The target was the CdiI immunity protein domain-containing protein from Acinetobacter.

Target sequence: MTFYKEVGILFGLSEAQSEQLEKGLKSLENEFDVADDVNAESFAKKFYQQFENLIKTCGIEDCDLEALVNHLYFTQETQEIVTFIIPSFYTAGGDREIFNETYELMMAELQLEQ

Starting binder: NKVDYEHMLEYAIKYFNKYKDPGASAPMMFVILQFLKAEKVELVEKLLEVFDESGVENEFVKMSRKAYEKFIKKNS

Nothing was measured at the bench; all structures and effects on binding were computed.

The first mutant, V31H/L36F/K66T/K70N, was far inferior to the starting binder by the score. On binder helix 2, Val31 had rested against target Thr83, while Leu36 only grazed target Leu110. On helix 4, Lys70 had lain against target Leu112, and Lys66 hardly reached target Gln114. The mutant could not be placed reliably on the target. A bulky, polar histidine may have fitted poorly in the valine's space, but no single mutation could be blamed.

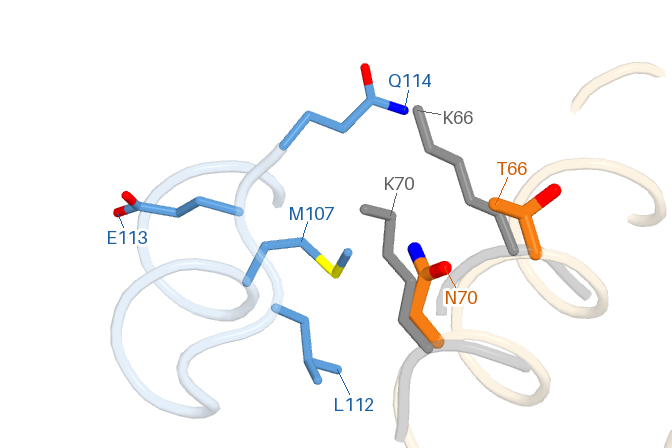
K70N and K66T near target Met107, Leu112 and Gln114, overlaid on the earlier pose, with old side chains gray, new ones orange and target residues blue. Only one of the repeated predictions is pictured each time, with dashes for its possible hydrogen bonds; the text counts only contacts that most of the models share.

K37M was predicted to be harmful, so the starting binder remained the parent sequence, the best design so far. Lys37, on binder helix 2, had formed a salt bridge with target Glu109, hydrogen-bonded to the backbone of target Phe74 and lain along target Met106 and Leu110. Methionine can mimic lysine's hydrocarbon stem but not its charged tip, which may explain why no dependable complex emerged.

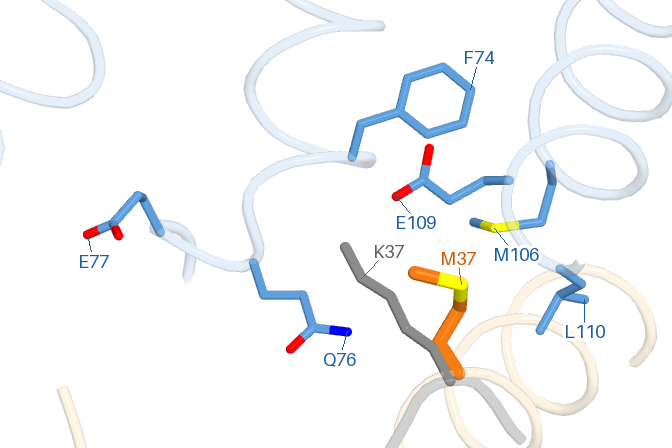
K37M beside target Phe74, Met106, Glu109 and Leu110.

D4N/Y19W/F30W/L36I was expected to be a weaker binder. Binder Trp19 stayed against target Ala40 and Phe43 but lost Val38, and binder Trp30 stayed among target Tyr73, Pro87 and Phe99 but lost Ile86. The binder's Ile36 made fuller contact with target Leu110, while its Asn4 gave up a marginal one with target Glu80. The larger rings may have fitted less snugly, although these mixed changes did not settle the cause.

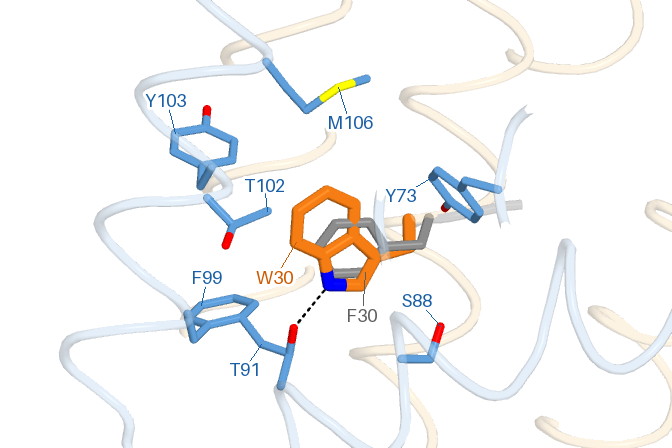
F30W among target Tyr73, Phe99, Thr102 and Tyr103.

The mutations H7V/Y19N/V31H/F71M were predicted to be very harmful, and no credible binding mode was found. On binder helix 1, His7 had hydrogen-bonded to target Glu80, and Tyr19 had covered target Asp37 through Ala40 as well as Phe43. Valine cannot make that bond, and asparagine offers much less surface than tyrosine. Binder Val31 and Phe71, formerly against target Thr83 and Leu112, were also replaced, leaving several possible causes.

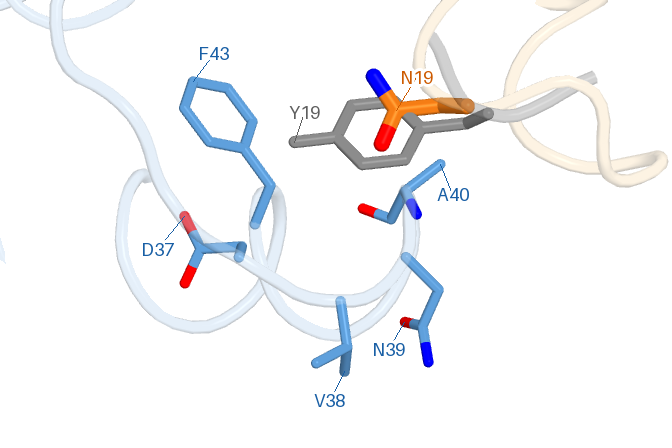
Y19N near target Asp37 through Ala40 and Phe43, overlaid on the earlier pose.

Y11N alone gave a mutant expected to be a much weaker binder. The ring of Tyr11, on binder helix 1, had leaned on target Phe32, and without it the binder's position became uncertain. Asparagine was probably too short and polar to cover that aromatic surface.

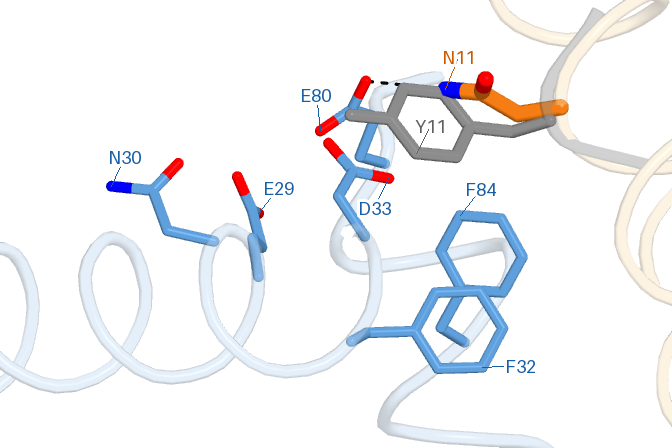
Y11N beside target Phe32, Asp33, Glu80 and Phe84.

By the score, K14Y/F30E/K74R was greatly inferior. Binder Phe30 had nestled in a largely hydrophobic pocket of target Tyr73, Ile86, Pro87, Phe99, Thr102 and Tyr103. Burying a carboxylate there would be costly, a plausible reason that no convincing complex appeared. However, the mutant also removed binder Lys14, the salt-bridge partner of target Asp33, and replaced binder Lys74, which had hydrogen-bonded to target Gln111.

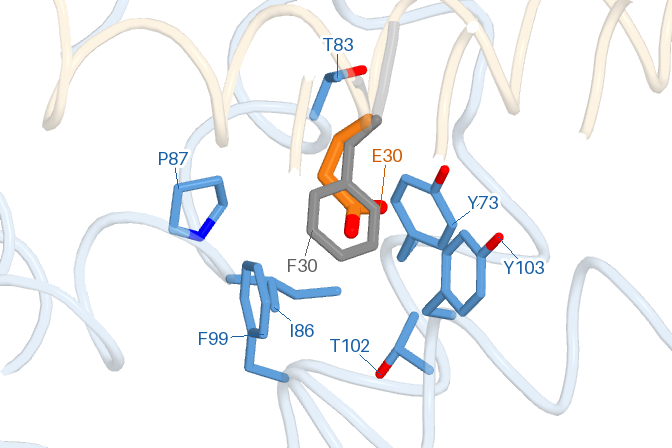
F30E among target Tyr73, Ile86, Pro87 and Phe99, overlaid on the earlier pose.

A24K/P27Q/M29Y/F60W was predicted to do great harm. Binder Pro27 had sat against target Phe84 and Pro87, binder Met29 and Phe60 had shared target Phe99, and binder Ala24 had just brushed target Ala40. Every replacement was larger, so crowding was a reasonable guess, but there was no trustworthy model of the complex to check it against.

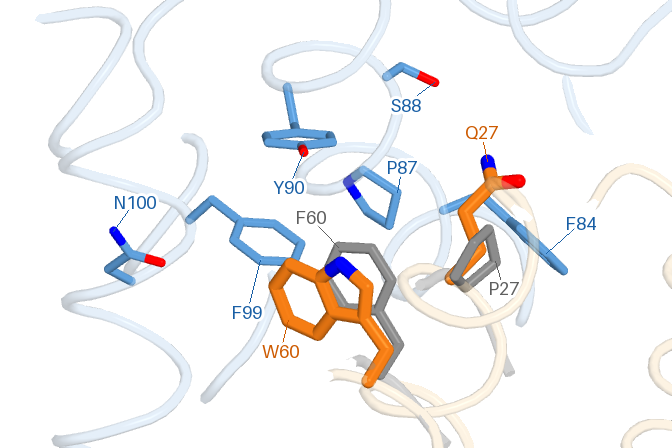
P27Q and F60W near target Phe84, Pro87 and Phe99, overlaid on the earlier pose.

K14N was superior by the score and became the parent sequence. On binder helix 1, Asn14 gave up the salt bridge to target Asp33 and made no lasting contact of its own, while binder Tyr11 gained contact with target Glu80. These changes did not clearly explain the improvement, but they suggested that this salt bridge was dispensable.

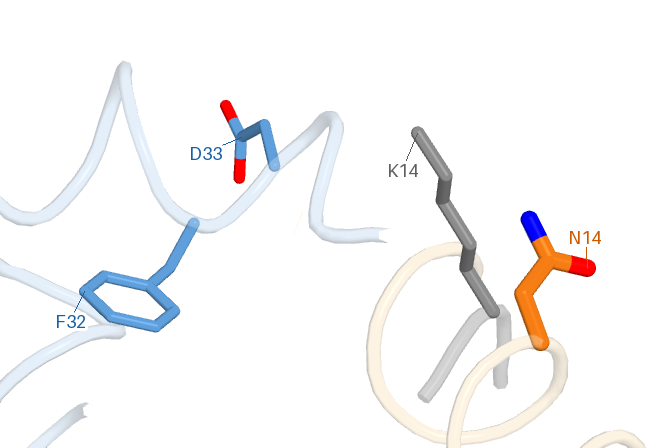
K14N beside target Phe32 and Asp33.

Compared with this new parent sequence, Y19L/K70H/K74V was expected to bind far more weakly. Leucine lacked the broad ring that binder Tyr19 had spread over the target's Asp37 to Ala40 stretch. On binder helix 4, shorter residues replaced Lys70, which had hydrogen-bonded to the backbone of target Leu112, and Lys74, which had touched target Gln111 and Leu112. Losses in either region could have left the mutant without a well-defined placement.

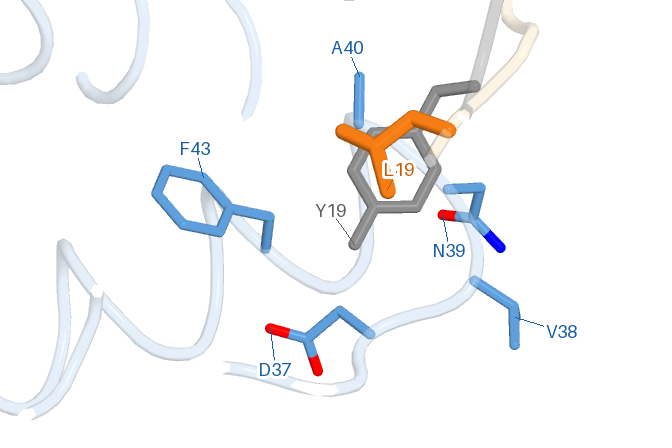
Y19L beside target Asp37 through Ala40 and Phe43.

Y11R/Y15L/M63K proved inferior by the score. Binder Arg11 formed salt bridges with target Glu29, Asp33 and Glu80. However, binder Leu15 kept target Phe84 while losing Ala40 and Phe43, and binder Lys63 still touched target Tyr103 but without the earlier backbone hydrogen bond. The added charge pairs apparently did not make up for what was lost.

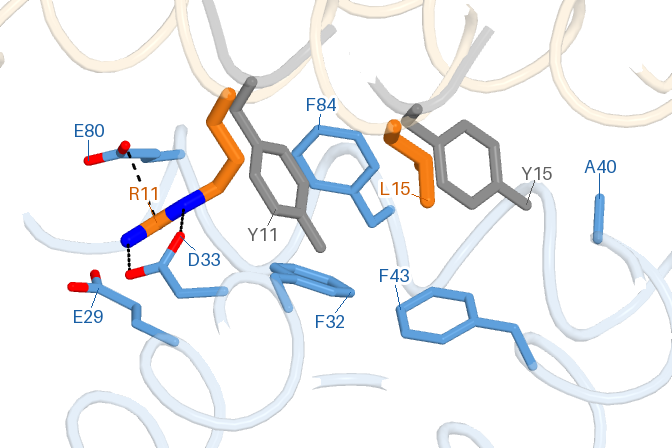
Y11R and Y15L among target Glu29, Asp33, Phe43, Glu80 and Phe84.

Severe harm was predicted for Y11F/P27I/F30N/L36E, which yielded no reliable complex. Binder positions 11 and 27, both formerly against target Phe84, kept hydrophobic side chains. By contrast, binder Asn30 offered a small amide to the hydrophobic pocket, and binder Glu36 brought a charge near target Leu110. Loss of the Phe30 ring seemed the likeliest cause, though it was not tested alone.

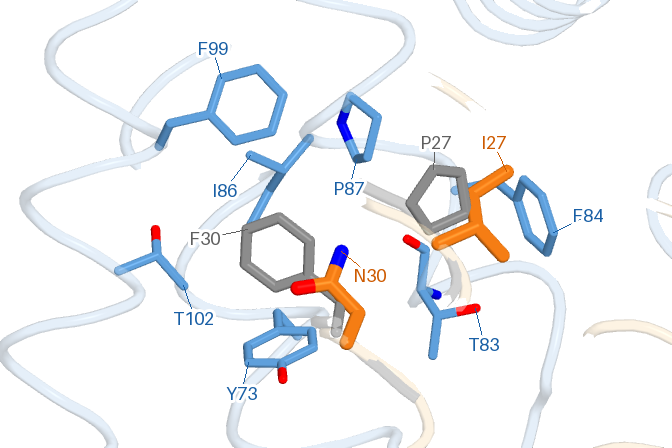
F30N and P27I near target Tyr73, Phe84, Pro87 and Phe99, overlaid on the earlier pose.

H7Q/Y11R/P27S was predicted to be roughly harmless, and the parent sequence was kept. Binder Gln7 lost the hydrogen bond to target Glu80, and binder Ser27 held target Phe84 but not Pro87. Binder Arg11 again paired with target Glu29, Asp33 and Glu80, perhaps offsetting those losses. Unlike asparagine, a long, positive side chain seemed acceptable among these acidic neighbors.

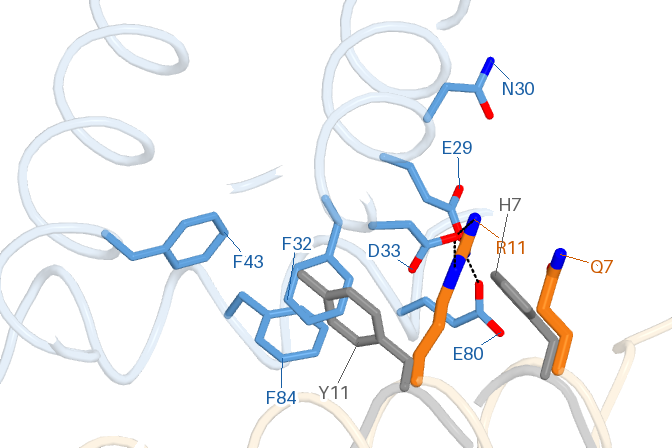
Y11R and H7Q near target Glu29, Phe32, Asp33 and Glu80.

N1S/N14K/M29L was expected to be a much stronger binder and was adopted as the parent sequence. On binder helix 2, Leu29 touched both target Phe99 and Tyr103, whereas methionine in the preceding parent had reached only Tyr103. Binder Phe60 gained target Tyr90 and Arg96, and binder Met28 gained target Phe84. The binder's Ser1 merely skimmed target Thr78, and its restored Lys14 paired again with target Asp33. Since removing that lysine had earlier been favorable, better seating of the branched leucine against the aromatic rings was an attractive, though unproven, explanation.

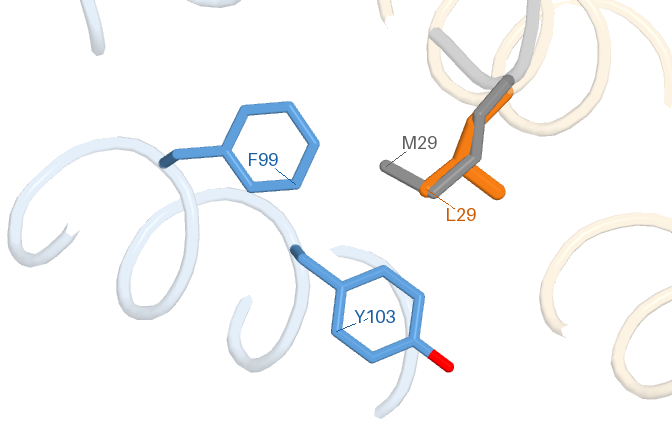
M29L beside target Phe99 and Tyr103.

Y15F/Y19F/P27I/Q34R was predicted to be helpful, and all four mutations were carried forward. On binder helix 2, Arg34 preserved glutamine's hydrogen bond to the backbone of target Tyr73, added one to target Thr83 and reached target Glu77. Binder Phe19 and Ile27 kept their predecessors' partners, suggesting that neither the hydroxyl nor the proline was required. Binder Phe15 retained target Phe43 while exchanging target Phe32 and Phe84 for Val34. This mutant alone could not apportion the credit.

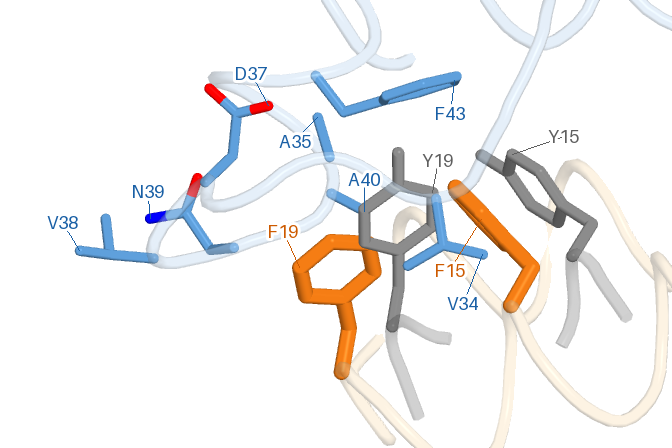
Y19F and Y15F near target Val34, Val38, Ala40 and Phe43.

F19L/D21Y/R34Y fell far below the updated parent sequence by the score. Of the broad patch under binder Phe19, leucine retained only target Ala40. In the adjoining binder loop, Tyr21 lost aspartate's hydrogen bond to the backbone of that alanine. Binder Tyr34 touched target Val82 but made none of arginine's hydrogen bonds. Both packing and polar anchoring thus appeared to suffer.

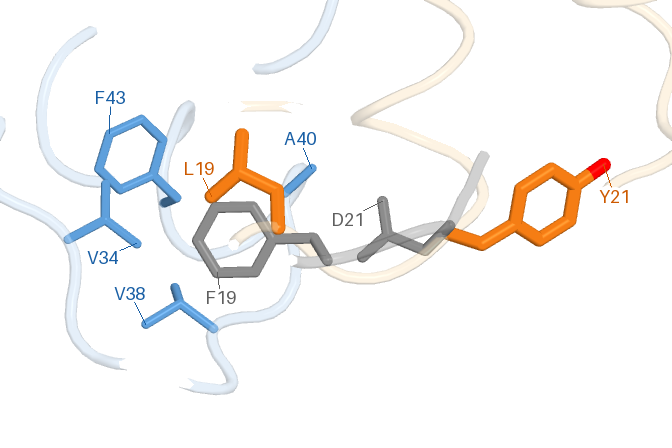
F19L and D21Y near target Val38, Ala40 and Phe43, with the old binder overlaid on the new pose.

The single mutation E59K was predicted to be highly harmful. Glu59, on binder helix 4, had formed a salt bridge with target Arg96, whereas lysine only grazed target Tyr90. Reversing the charge probably turned attraction into repulsion. Binder helix 1 also lost contacts with target Val34 and Asp37, hinting at a wider shift in the fit.

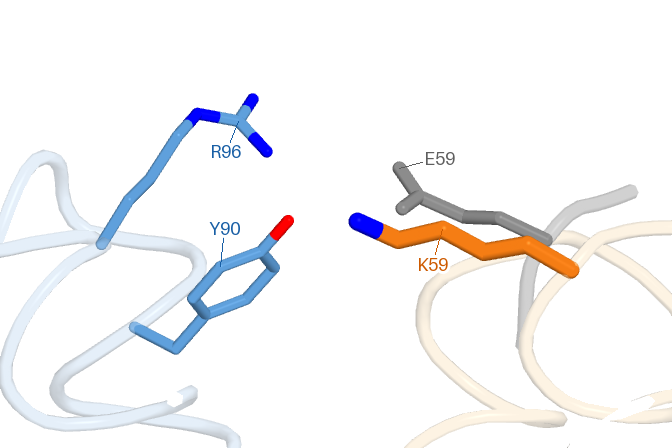
E59K beside target Tyr90 and Arg96.

Much weaker binding was expected of V3R/D21R/F30L, for which no clear binding mode emerged. Binder Val3 had touched target Glu77 and Thr78, and binder Asp21 had bonded to the backbone of target Ala40; arginine changed both size and charge at each site. Binder Leu30 remained hydrophobic but may have underfilled the pocket, although its share of the loss was unknown.

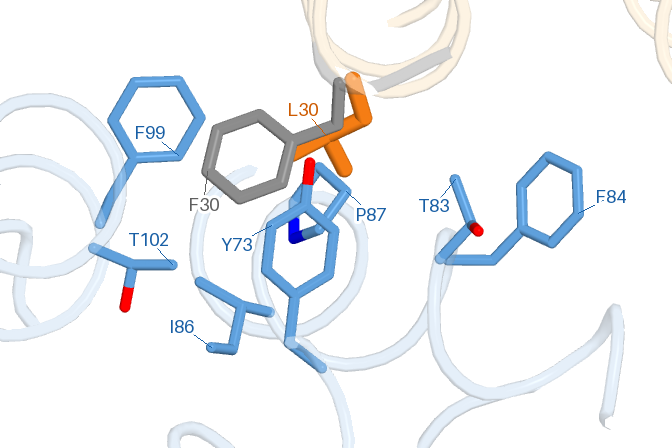
F30L among target Tyr73, Ile86, Pro87 and Phe99, overlaid on the earlier pose.

The reversion R34Q was far inferior by the score. Binder Gln34 still rested on target Tyr73 but lost the hydrogen bonds to that residue's backbone and to target Thr83, along with the contact to target Glu77. This isolated the value of arginine in the parent sequence, presumably arising from its reach and its ability to donate several hydrogen bonds beside an acidic loop.

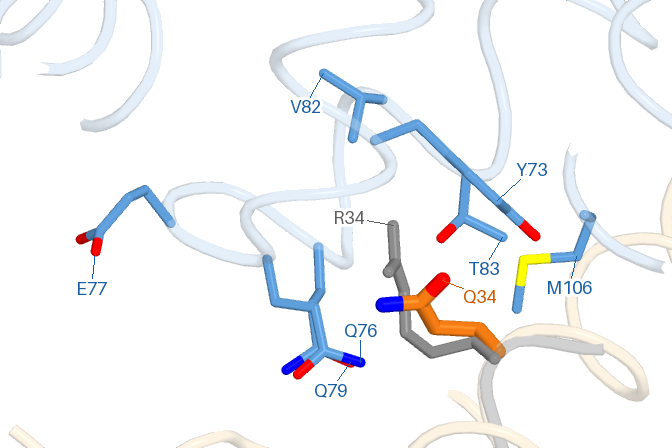
R34Q among target Tyr73, Glu77 and Thr83.

The best design overall carried N1S/Y15F/Y19F/P27I/M29L/Q34R. It was far superior to the starting binder by the score, and its interface was predicted with confidence.

Final binder: SKVDYEHMLEYAIKFFNKFKDPGASAIMLFVILRFLKAEKVELVEKLLEVFDESGVENEFVKMSRKAYEKFIKKNS

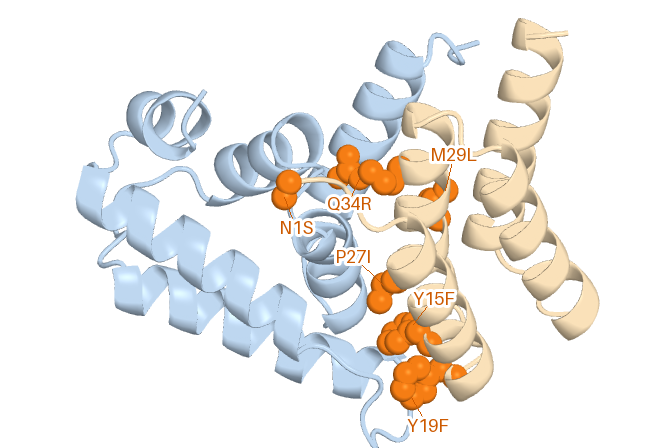
The final complex, with the target pale blue, the binder pale orange and side chains that differ from the start as orange spheres.

The predictions favored a hydrophobic center on binder helix 2: Phe30 in the pocket lined by target Tyr73, Ile86, Pro87 and Phe99, Leu29 and Leu33 against target Tyr103, and Ile27, at a more tolerant position, against target Phe84 and Pro87. On binder helix 1 they favored aromatic rings at positions 11, 15 and 19, covering the target surface around Phe32, Ala40 and Phe43, although arginine also seemed acceptable at 11. Single mutations supported three charged binder residues around this center: Arg34 for hydrogen bonds to target Tyr73 and Thr83, Lys37 opposite target Glu109, and Glu59 opposite target Arg96.

The clearest changes to avoid, by the same predictions, were neutralizing binder Arg34 or Lys37, reversing the charge of Glu59, and putting a short polar residue at position 11. Every mutant that replaced binder Phe30, removed the ring at 15 or 19, altered Asp21 or put histidine at 31 was also disfavored, but those warnings were less certain because other mutations always accompanied them.